Scientist: The target is a MoaD/ThiS family protein from Gemmatimonadota: MTTPVRVFVNERPLEVPAGATARDAVRAADRGLERRLDDGSAYLTDGRGIRLAPETPLTAGSILRVVVTARQRIEGVDAHS

The starting antibody Fv has this sequence: VH: EVKLLESGGGLVQPGGSLKLSCAASGFTFKDSEMNWVRQAPGKGLEWIGEIATNPFIINYTPSLKDKFIISRDNAKNTLYLQMIKVRSEDTALYYCVRVLQPGGQLSSWGQGTLVTVSA VL: QAVVTQESALTTSPGETVTLTCRSSTGAVTDDHFPNWVQEKPDHLFTGLIGGTSKRVPGVPARFSGSLIGDKAALTITGAQTEDEAIYFCALEYKTYDVFGGGTKLTVL

Predicted complex (target, then binder):
């Protein structure tokens, strides 16, 4: 076992194993948020708001934001007319 | 057909340790999240913990965190529960549970293995 | 620590619609609790029915549906059958762990 690294998920500090991905950190913070990444009802960004892939490897001090989106139909994407 | 078969239960003295196993078949074990759940005699269900498909993260019920160690061996299609310094309140049927994603359904359960802690 | 509360017992008849509820001591139950429903038949035969509020496990009969009603999660059996006599547990997720309710014994007469 290697030394855990400290990361932040939605401003909550937590420790994850070295080699962990962003997905792993989200799961350690909130299992439901990980599920929402998988079903497309949330997405992941860094501290600047730039999107990250869930498979992104983490380093000490990594900042992750999980943004939950409404599952509403957007007009023009799902409209019949 | 999904099958989950728990084993390794039995009589154990307080302060002892025990390692339970769950043999899985009928699905791709390495791709499934797994849980342990227990039921004390005459009581309801108590969630113990879970292990993800990428097993860097293992979550436990907070009050049980130092009592159990969950692990898995994907080559053997086997889930494990190590019990540490058991007490009389740990007497229960212990169930292995397959979890579906993304809904989190507690879909398939084993028959349970009985752990009896003599006090 | 959160407490999940269910009716202790309910009685219904074949063909009737019955609704079981699941309440959280922390407040309203939402989709973020990922409500789960599990059926126990004799002897300790557990079968998952629903998770994520309303997502049926494949193979579960369509008469079983899940929803949120007011501040609670609900399991509705539309057209109850005699074989539905069982104990039904709900579980709610509190970020990193689940808590089960005490179970509802459903009698079908």
């Amino acid at each position: 076992m290697t030394t855990p690294v400290r990361v932040f998920v939605n401003e909550r500090p937590l420790e994850v194993p070295a080699g962990a991905t962003a997905r792993d950190a989200v799961r350690a913070a909130d299992r439901g948020l990980e599920r929402r990444l998988d079903d497309g009802s949330a997405y992941l960004t860094d501290g600047r708001g730039i999107r990250l892939a869930p498979e992104t490897p983490l380093t000490a001090g990594s900042i992750l934001r999980v943004v939950v989106t409404a599952r509403q139909r957007i007009e023009g994407v799902d409209a019949h007319s | 057909e999904v099958k989950l078969l728990e084993s390794g239960g039995g009589l154990v003295q307080p302060g002892g340790s025990l390692k339970l196993s769950c043999a899985a078949s009928g699905f791709t074990f390495k791709d499934s999240e797994m849980n342990w759940v227990r039921q004390a005699p005459g009581k309801g269900l108590e969630w113990i913990g879970e292990i993800a498909t990428n097993p860097f993260i293992i979550n436990y019920t907070p009050s049980l965190k130092d009592k159990f160690i969950i692990s898995r061996d994907n080559a053997k299609n086997t889930l494990y529960l190590q019990m540490i310094k058991v007490r009389s309140e740990d007497t229960a049927l212990y169930y292995c549970v397959r979890v579906l994603q993304p809904g989190g359904q507690l879909s398939s359960w084993g028959q349970g293995t009985l752990v009896t802690v003599s006090a | 620590q959160a407490v999940v509360t269910q009716e202790s017992a309910l009685t219904t008849s074949p063909g009737e619609t019955v609704t079981l509820t699941c309440r959280s001591s922390t407040g309203a139950v939402t989709d973020d609790h990922f409500p789960n429903w599990v059926q126990e038949k004799p002897d300790h035969l557990f079968t998952g029915l629903i998770g994520g509020t309303s997502k049926r496990v494949p193979g579960v009969p369509a008469r079983f549906s899940g929803s949120l009603i007011g501040d609670k999660a609900a399991l509705t059996i539309t057209g109850a059958q005699t074989e539905d006599e069982a104990i039904y547990f709900c579980a709610l997720e509190y970020k990193t762990y689940d808590v089960f309710g005490g179970g509802t014994k459903l009698t079908v007469l």

Where do they meet?

Colleague: Mainly along the target's arginine-rich helical stretch from Asp24 to Arg36. Heavy chain (HC) Glu33 and Glu50 form salt bridges with Arg27, while HC Glu33 and light chain (LC) Glu93 and Asp98 pair with Arg31. Numbering is sequential along each chain, and residues without HC or LC are the target's. All structures and binding outcomes here are predictions from modeled interfaces, not measurements.

Scientist: What does the first step, LC Asp32→Thr, Phe34→Leu and Tyr97→Phe, do?

Colleague: Computed binding goes down sharply. In the parent sequence, the best so far, LC Asp32 pairs with Arg36 and LC Phe34 rests against Gly32, Arg35 and Arg36. Losing that charge pair may matter, but the variant has no reliable placement to inspect.

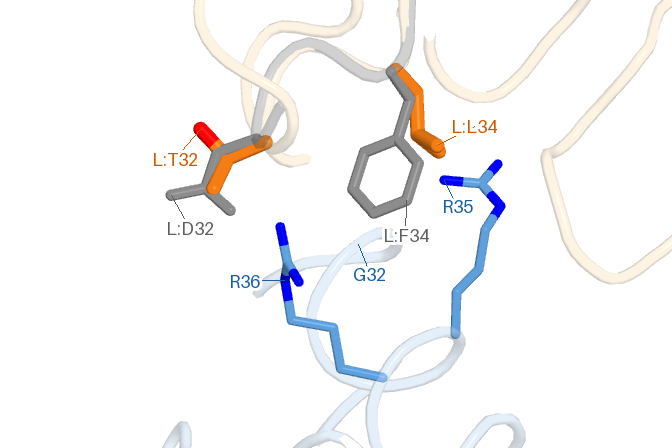
LC Phe34→Leu and Asp32→Thr are overlaid on the parent pose near Gly32, Arg35 and Arg36, with old side chains gray, new ones orange and target residues blue. In every panel, a dashed line is a polar contact in that particular model; the text counts only contacts that most of the models share.

Scientist: And LC Phe34→Asp, Lys55→Tyr and Thr96→Tyr?

Colleague: They are predicted to destabilize the complex severely. LC Phe34 loses its ring, and tyrosines replace residues that only graze the target, LC Lys55 at Asp39 and LC Thr96 around Arg31. With no dependable pose, the cause stays open.

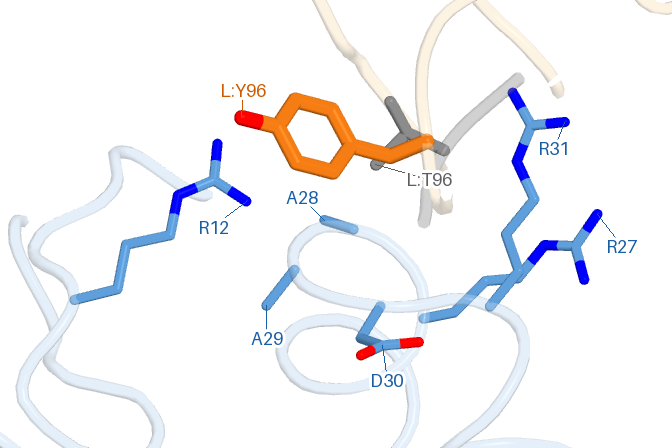
LC Thr96→Tyr is shown with Arg12 and target residues Arg27 through Arg31.

Scientist: How about LC Phe34→Gln, Glu93→Ser and Lys95→Arg?

Colleague: The predicted effect is strongly negative. LC Glu93, in CDR-L3, bridges Arg31 and Arg35 and hydrogen-bonds to the Gly32 backbone. Short, neutral serine cannot form those salt bridges, a plausible cause, though the replacements come together and the placement is uncertain.

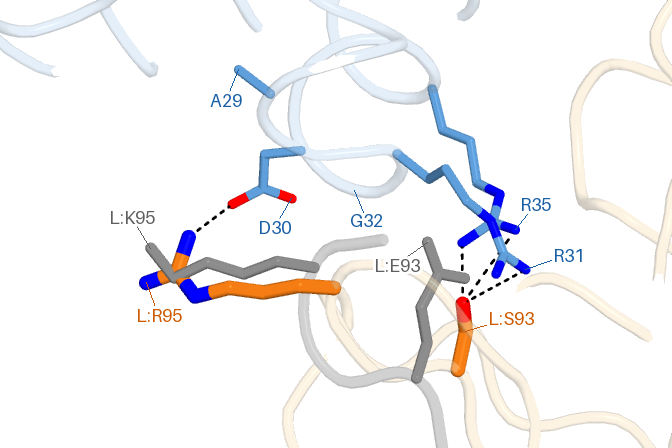
LC Lys95→Arg and Glu93→Ser appear with Asp30, Arg31, Gly32 and Arg35.

Scientist: What about LC Lys95→Tyr alone?

Colleague: It is predicted to diminish binding greatly. The lysine lies against Asp30 and makes a backbone-to-backbone hydrogen bond with Arg31. No trustworthy pose emerges, but a rigid, neutral ring may suit this spot less than a flexible, positive chain.

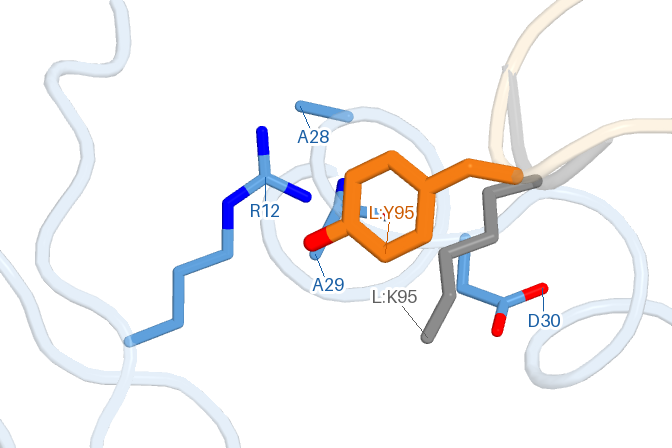
LC Lys95→Tyr is overlaid on the parent pose near Arg12, Ala29 and Asp30.

Scientist: And HC Ala52→Tyr, in CDR-H2?

Colleague: Computed binding goes down. Tyrosine keeps alanine's contact with Arg27 and adds a hydrogen bond to Glu34, but the pose shifts, separating HC Trp47 from Arg31 and LC Phe34 from Arg36. The ring is probably too bulky here.

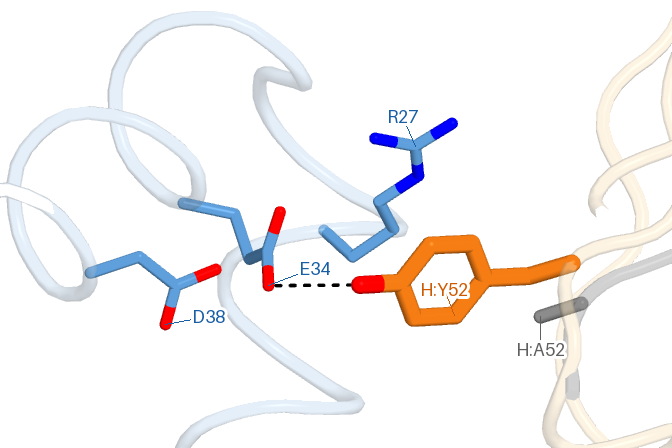
HC Ala52→Tyr is shown with Arg27, Glu34 and Asp38.

Scientist: What happens with HC Thr53→Lys?

Colleague: It is predicted to stabilize the complex, and it joins the parent sequence. Neither residue touches the target consistently, so contacts do not explain the gain. An indirect effect on CDR-H2 is possible.

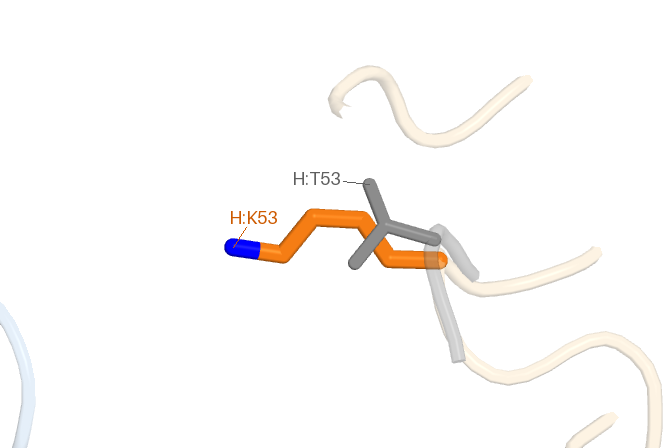
HC Thr53→Lys has no target residue close enough to draw.

Scientist: And HC Ile57→His?

Colleague: The predicted effect is negative. Isoleucine nestles against Pro17, Asp24 and Arg27. Histidine hydrogen-bonds to Asp24 but loses Pro17, and HC Asn54 loses its packing against Asp24. Among other shifts, LC Lys95 approaches the like-charged Arg12. The new bond apparently cannot repay the lost nonpolar fit.

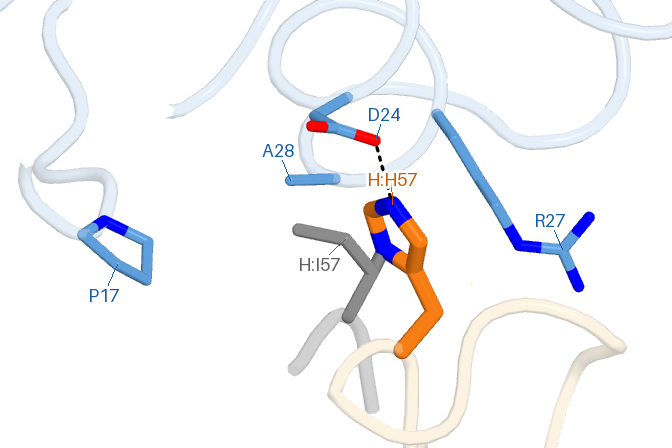
HC Ile57→His appears with Pro17, Asp24, Arg27 and Ala28.

Scientist: What of HC Gln101→Ala with LC Phe34→Gly and Thr96→Pro?

Colleague: Computed binding goes down steeply, without a credible pose. HC Gln101 and LC Thr96 only brush the target in this parent, while LC Phe34 covers Gly32 and Arg35. Glycine loosens a backbone and proline restricts it, so altered loop shapes could be responsible.

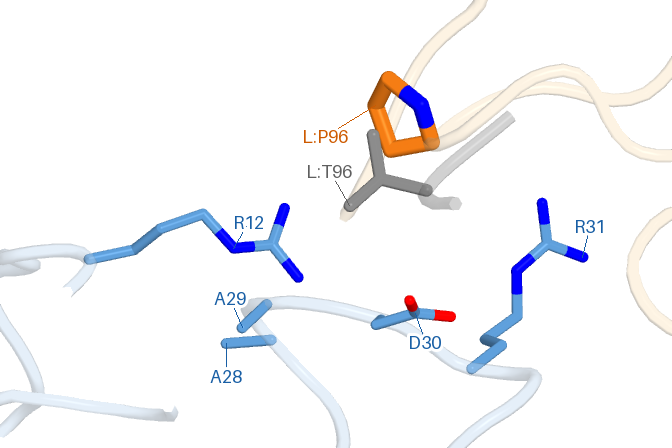
LC Thr96→Pro is shown with Arg12 and target residues Ala28 through Arg31.

Scientist: How does HC Ile57→Tyr fare?

Colleague: It is predicted to diminish binding substantially. Tyrosine keeps Asp24 and Arg27 but trades Pro17 for Ala28, and HC Asn54 again loses packing against Asp24. As with histidine, a flat ring seems to fit less well than a branched aliphatic chain.

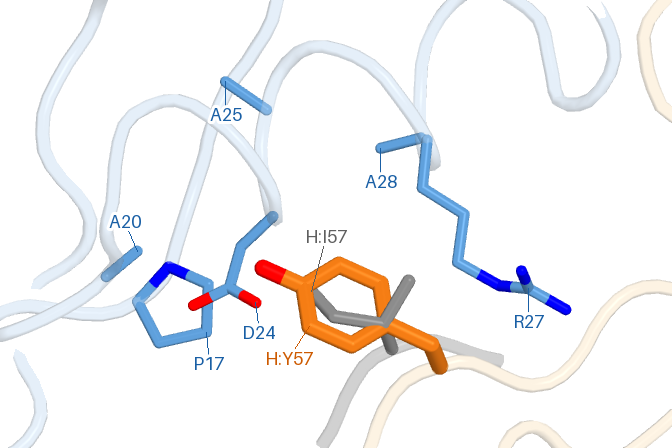
HC Ile57→Tyr appears with Pro17, Asp24, Arg27 and Ala28.

Scientist: And HC Asn54→Phe and Phe56→Asp with LC Glu93→Ala?

Colleague: The predicted effect is heavily negative. These remove HC Asn54's hydrogen bond to Asp24, HC Phe56's ring against Pro17 and LC Glu93's salt bridge with Arg35. Any could contribute, and the model finds no convincing arrangement.

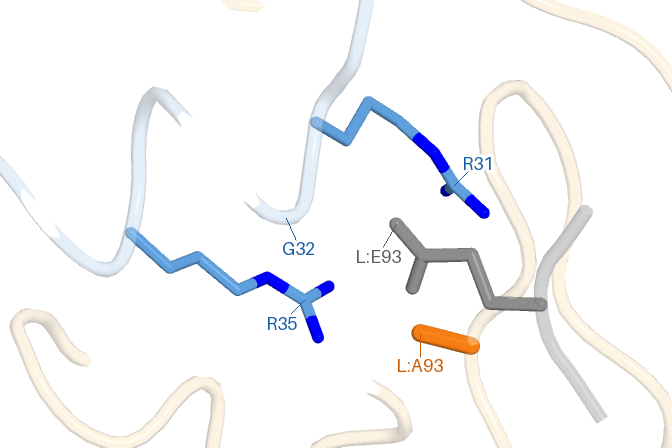
LC Glu93→Ala is shown with Arg31, Gly32 and Arg35.

Scientist: What does LC Thr96→Tyr do by itself?

Colleague: It is predicted to destabilize the complex. Where threonine only skims the target, tyrosine reaches Arg12 and its backbone hydrogen-bonds to Arg31. However, HC Trp47 loses Arg31 and HC Pro102 loses Asp39. The added bulk may unsettle the wider interface.

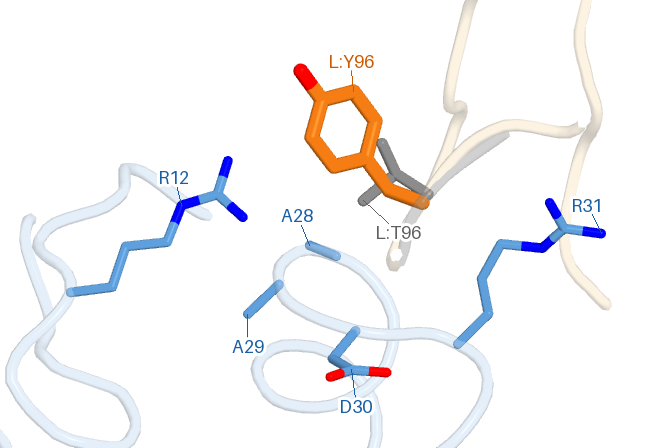
LC Thr96→Tyr appears with Arg12, Asp30 and Arg31.

Scientist: And LC Glu93→Ala alone?

Colleague: Computed binding goes down. Alanine gives up the Arg35 salt bridge and the Gly32 hydrogen bond, and hardly reaches Arg31. LC Lys95 and Tyr97 gain backbone hydrogen bonds to Arg31, but these seem a poor substitute for an acid among arginines.

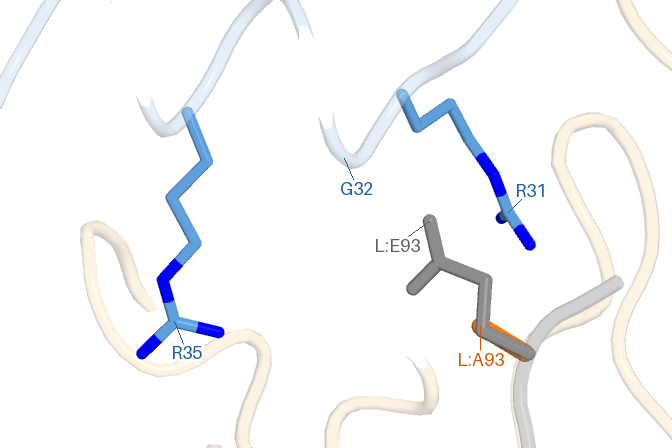
LC Glu93→Ala is drawn beside Arg31, Gly32 and Arg35.

Scientist: What about HC Ile58→Lys and Leu106→Ile with LC Phe34→Ser?

Colleague: Together they are predicted to boost binding, and all enter the parent sequence. Neither HC position contacts the target steadily, before or after. Serine gives up the ring's packing against Gly32 and Arg35, while LC Thr96 gains a backbone hydrogen bond to Arg31, which may help. No single replacement can be credited. The HC Trp47 and Pro102 contacts disappear here too, so their loss alone is unlikely to explain earlier declines.

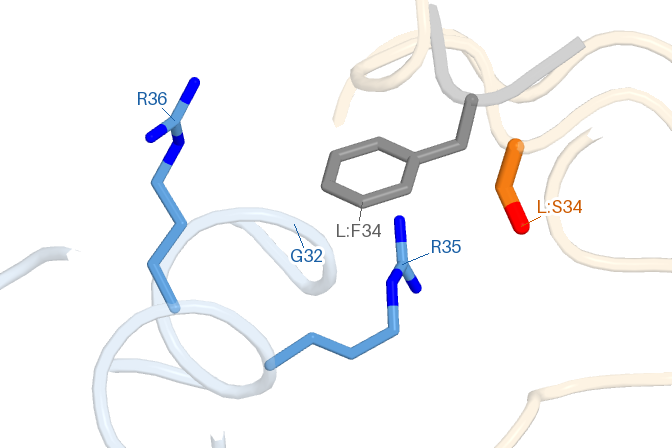
LC Phe34→Ser is shown with Gly32, Arg35 and Arg36.

Scientist: And LC Glu93→Tyr on that parent?

Colleague: The predicted effect is negative and large. Tyrosine hydrogen-bonds to Asp30 and the Arg31 backbone, but the salt bridges with Arg31 and Arg35 vanish, and LC Lys95 loses its hold on Asp30 and Arg31. New HC contacts with Ala28 and Arg35 apparently cannot compensate. Like alanine, tyrosine suggests that the charge matters.

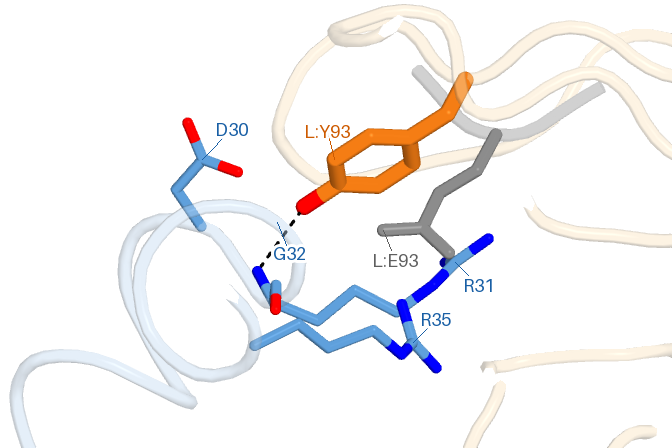
LC Glu93→Tyr appears with Asp30, Arg31, Gly32 and Arg35.

Scientist: How about HC Ile57→Gln?

Colleague: Computed binding goes down a long way. Glutamine touches Arg27 and Ala28 but leaves Pro17 and Asp24, and HC Phe56 also loses Pro17. Histidine, tyrosine and glutamine all forfeit Pro17, suggesting that this nonpolar contact is important.

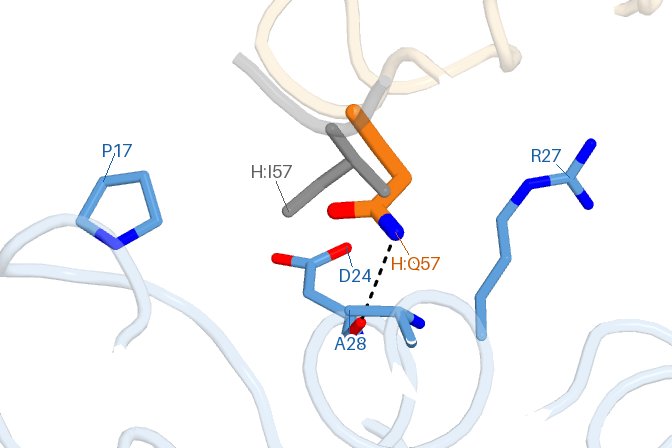
HC Ile57→Gln is shown with Pro17, Asp24, Arg27 and Ala28.

Scientist: And HC Lys58→Ile with LC Ser34→Gly and Thr96→Pro?

Colleague: They are predicted to destabilize the complex considerably. HC position 58 still makes no steady contact, and LC position 34 still just grazes Arg35. Proline keeps the backbone bond to Arg31 but loses Ala29. LC Glu93 and Lys95 lose their hydrogen bonds to the target backbone, and HC Glu33 loses packing against Arg27. Proline may distort CDR-L3, though this step does not isolate it.

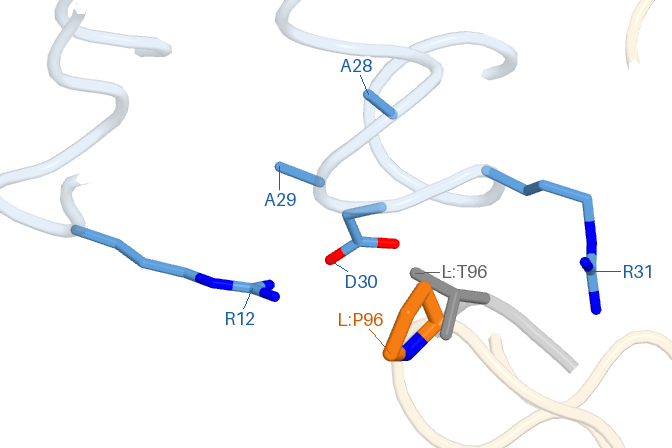
LC Thr96→Pro appears with Ala29, Asp30 and Arg31.

Scientist: What of HC Glu33→Trp with LC Asp32→Arg and Glu93→Gln?

Colleague: They are predicted to diminish binding drastically, and no reliable pose forms. The original acids pair with Arg27, Arg36, Arg31 and Arg35. Removing them and introducing an arginine near Arg36 probably undoes the charge match.

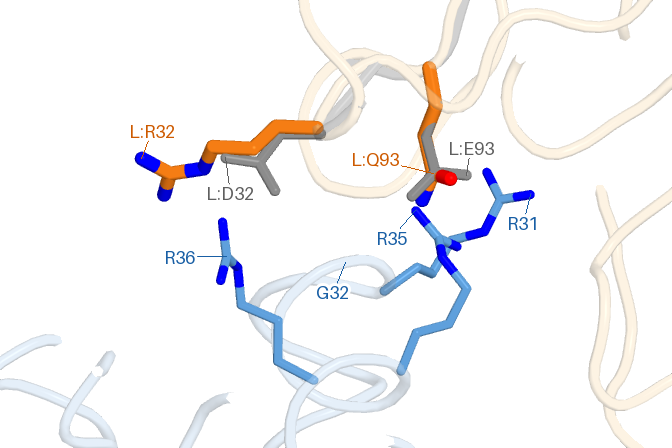
LC Glu93→Gln and Asp32→Arg are overlaid on the parent pose near Arg31, Arg35 and Arg36.

Scientist: And HC Ile57→Asp with LC Lys95→His and Asp98→Gln?

Colleague: The predicted effect is strongly negative. An acid replaces the nonpolar residue beside Asp24, histidine replaces the lysine against Asp30, and LC Asp98's salt bridge with Arg31 is removed. Each is plausibly costly, but the placement is too uncertain to separate them.

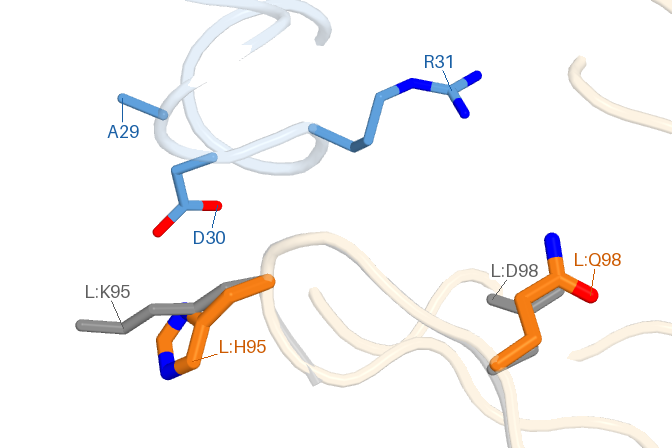
LC Lys95→His and Asp98→Gln are shown with Ala29, Asp30 and Arg31.

Scientist: Which design comes out best overall?

Colleague: The one carrying HC Thr53→Lys, Ile58→Lys and Leu106→Ile with LC Phe34→Ser. Its computed binding is far above the start's, with moderate confidence in the modeled interface.

Its sequence is: VH: EVKLLESGGGLVQPGGSLKLSCAASGFTFKDSEMNWVRQAPGKGLEWIGEIAKNPFIKNYTPSLKDKFIISRDNAKNTLYLQMIKVRSEDTALYYCVRVLQPGGQISSWGQGTLVTVSA VL: QAVVTQESALTTSPGETVTLTCRSSTGAVTDDHSPNWVQEKPDHLFTGLIGGTSKRVPGVPARFSGSLIGDKAALTITGAQTEDEAIYFCALEYKTYDVFGGGTKLTVL

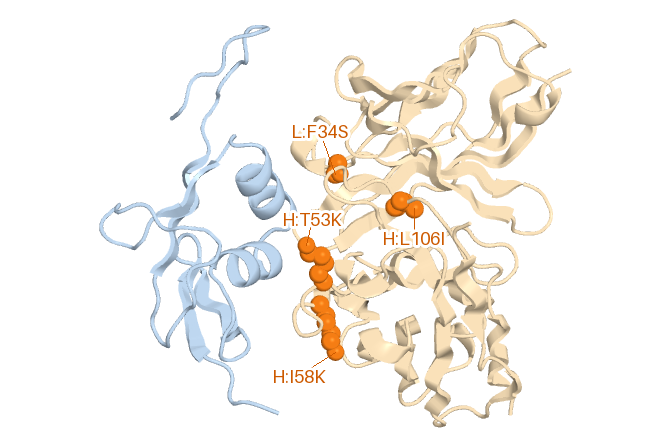
The whole final complex shows the target in pale blue, the binder in pale orange and side chains that differ from the start as orange spheres.

Scientist: So what does this target want from a binder?

Colleague: The predictions favor acids facing its arginines: HC Glu33 and Glu50 at Arg27, HC Glu50 with LC Glu93 and Asp98 at Arg31, LC Glu93 also at Arg35, and LC Asp32 at Arg36. Of these, only LC Glu93 is tested alone. They also favor a branched, nonpolar HC Ile57 beside HC Phe56 at Pro17, a hydrogen bond from HC Asn54 to Asp24, and a small HC Ala52 at Arg27. LC Lys95 and Thr96 should keep their backbones bonded to Arg31, while LC position 34 can be a small serine. The predictions argue against removing the acids, adding rings at HC 52 and 57 or LC 93, 95 and 96, and trading a snug fit or salt bridge for an extra hydrogen bond.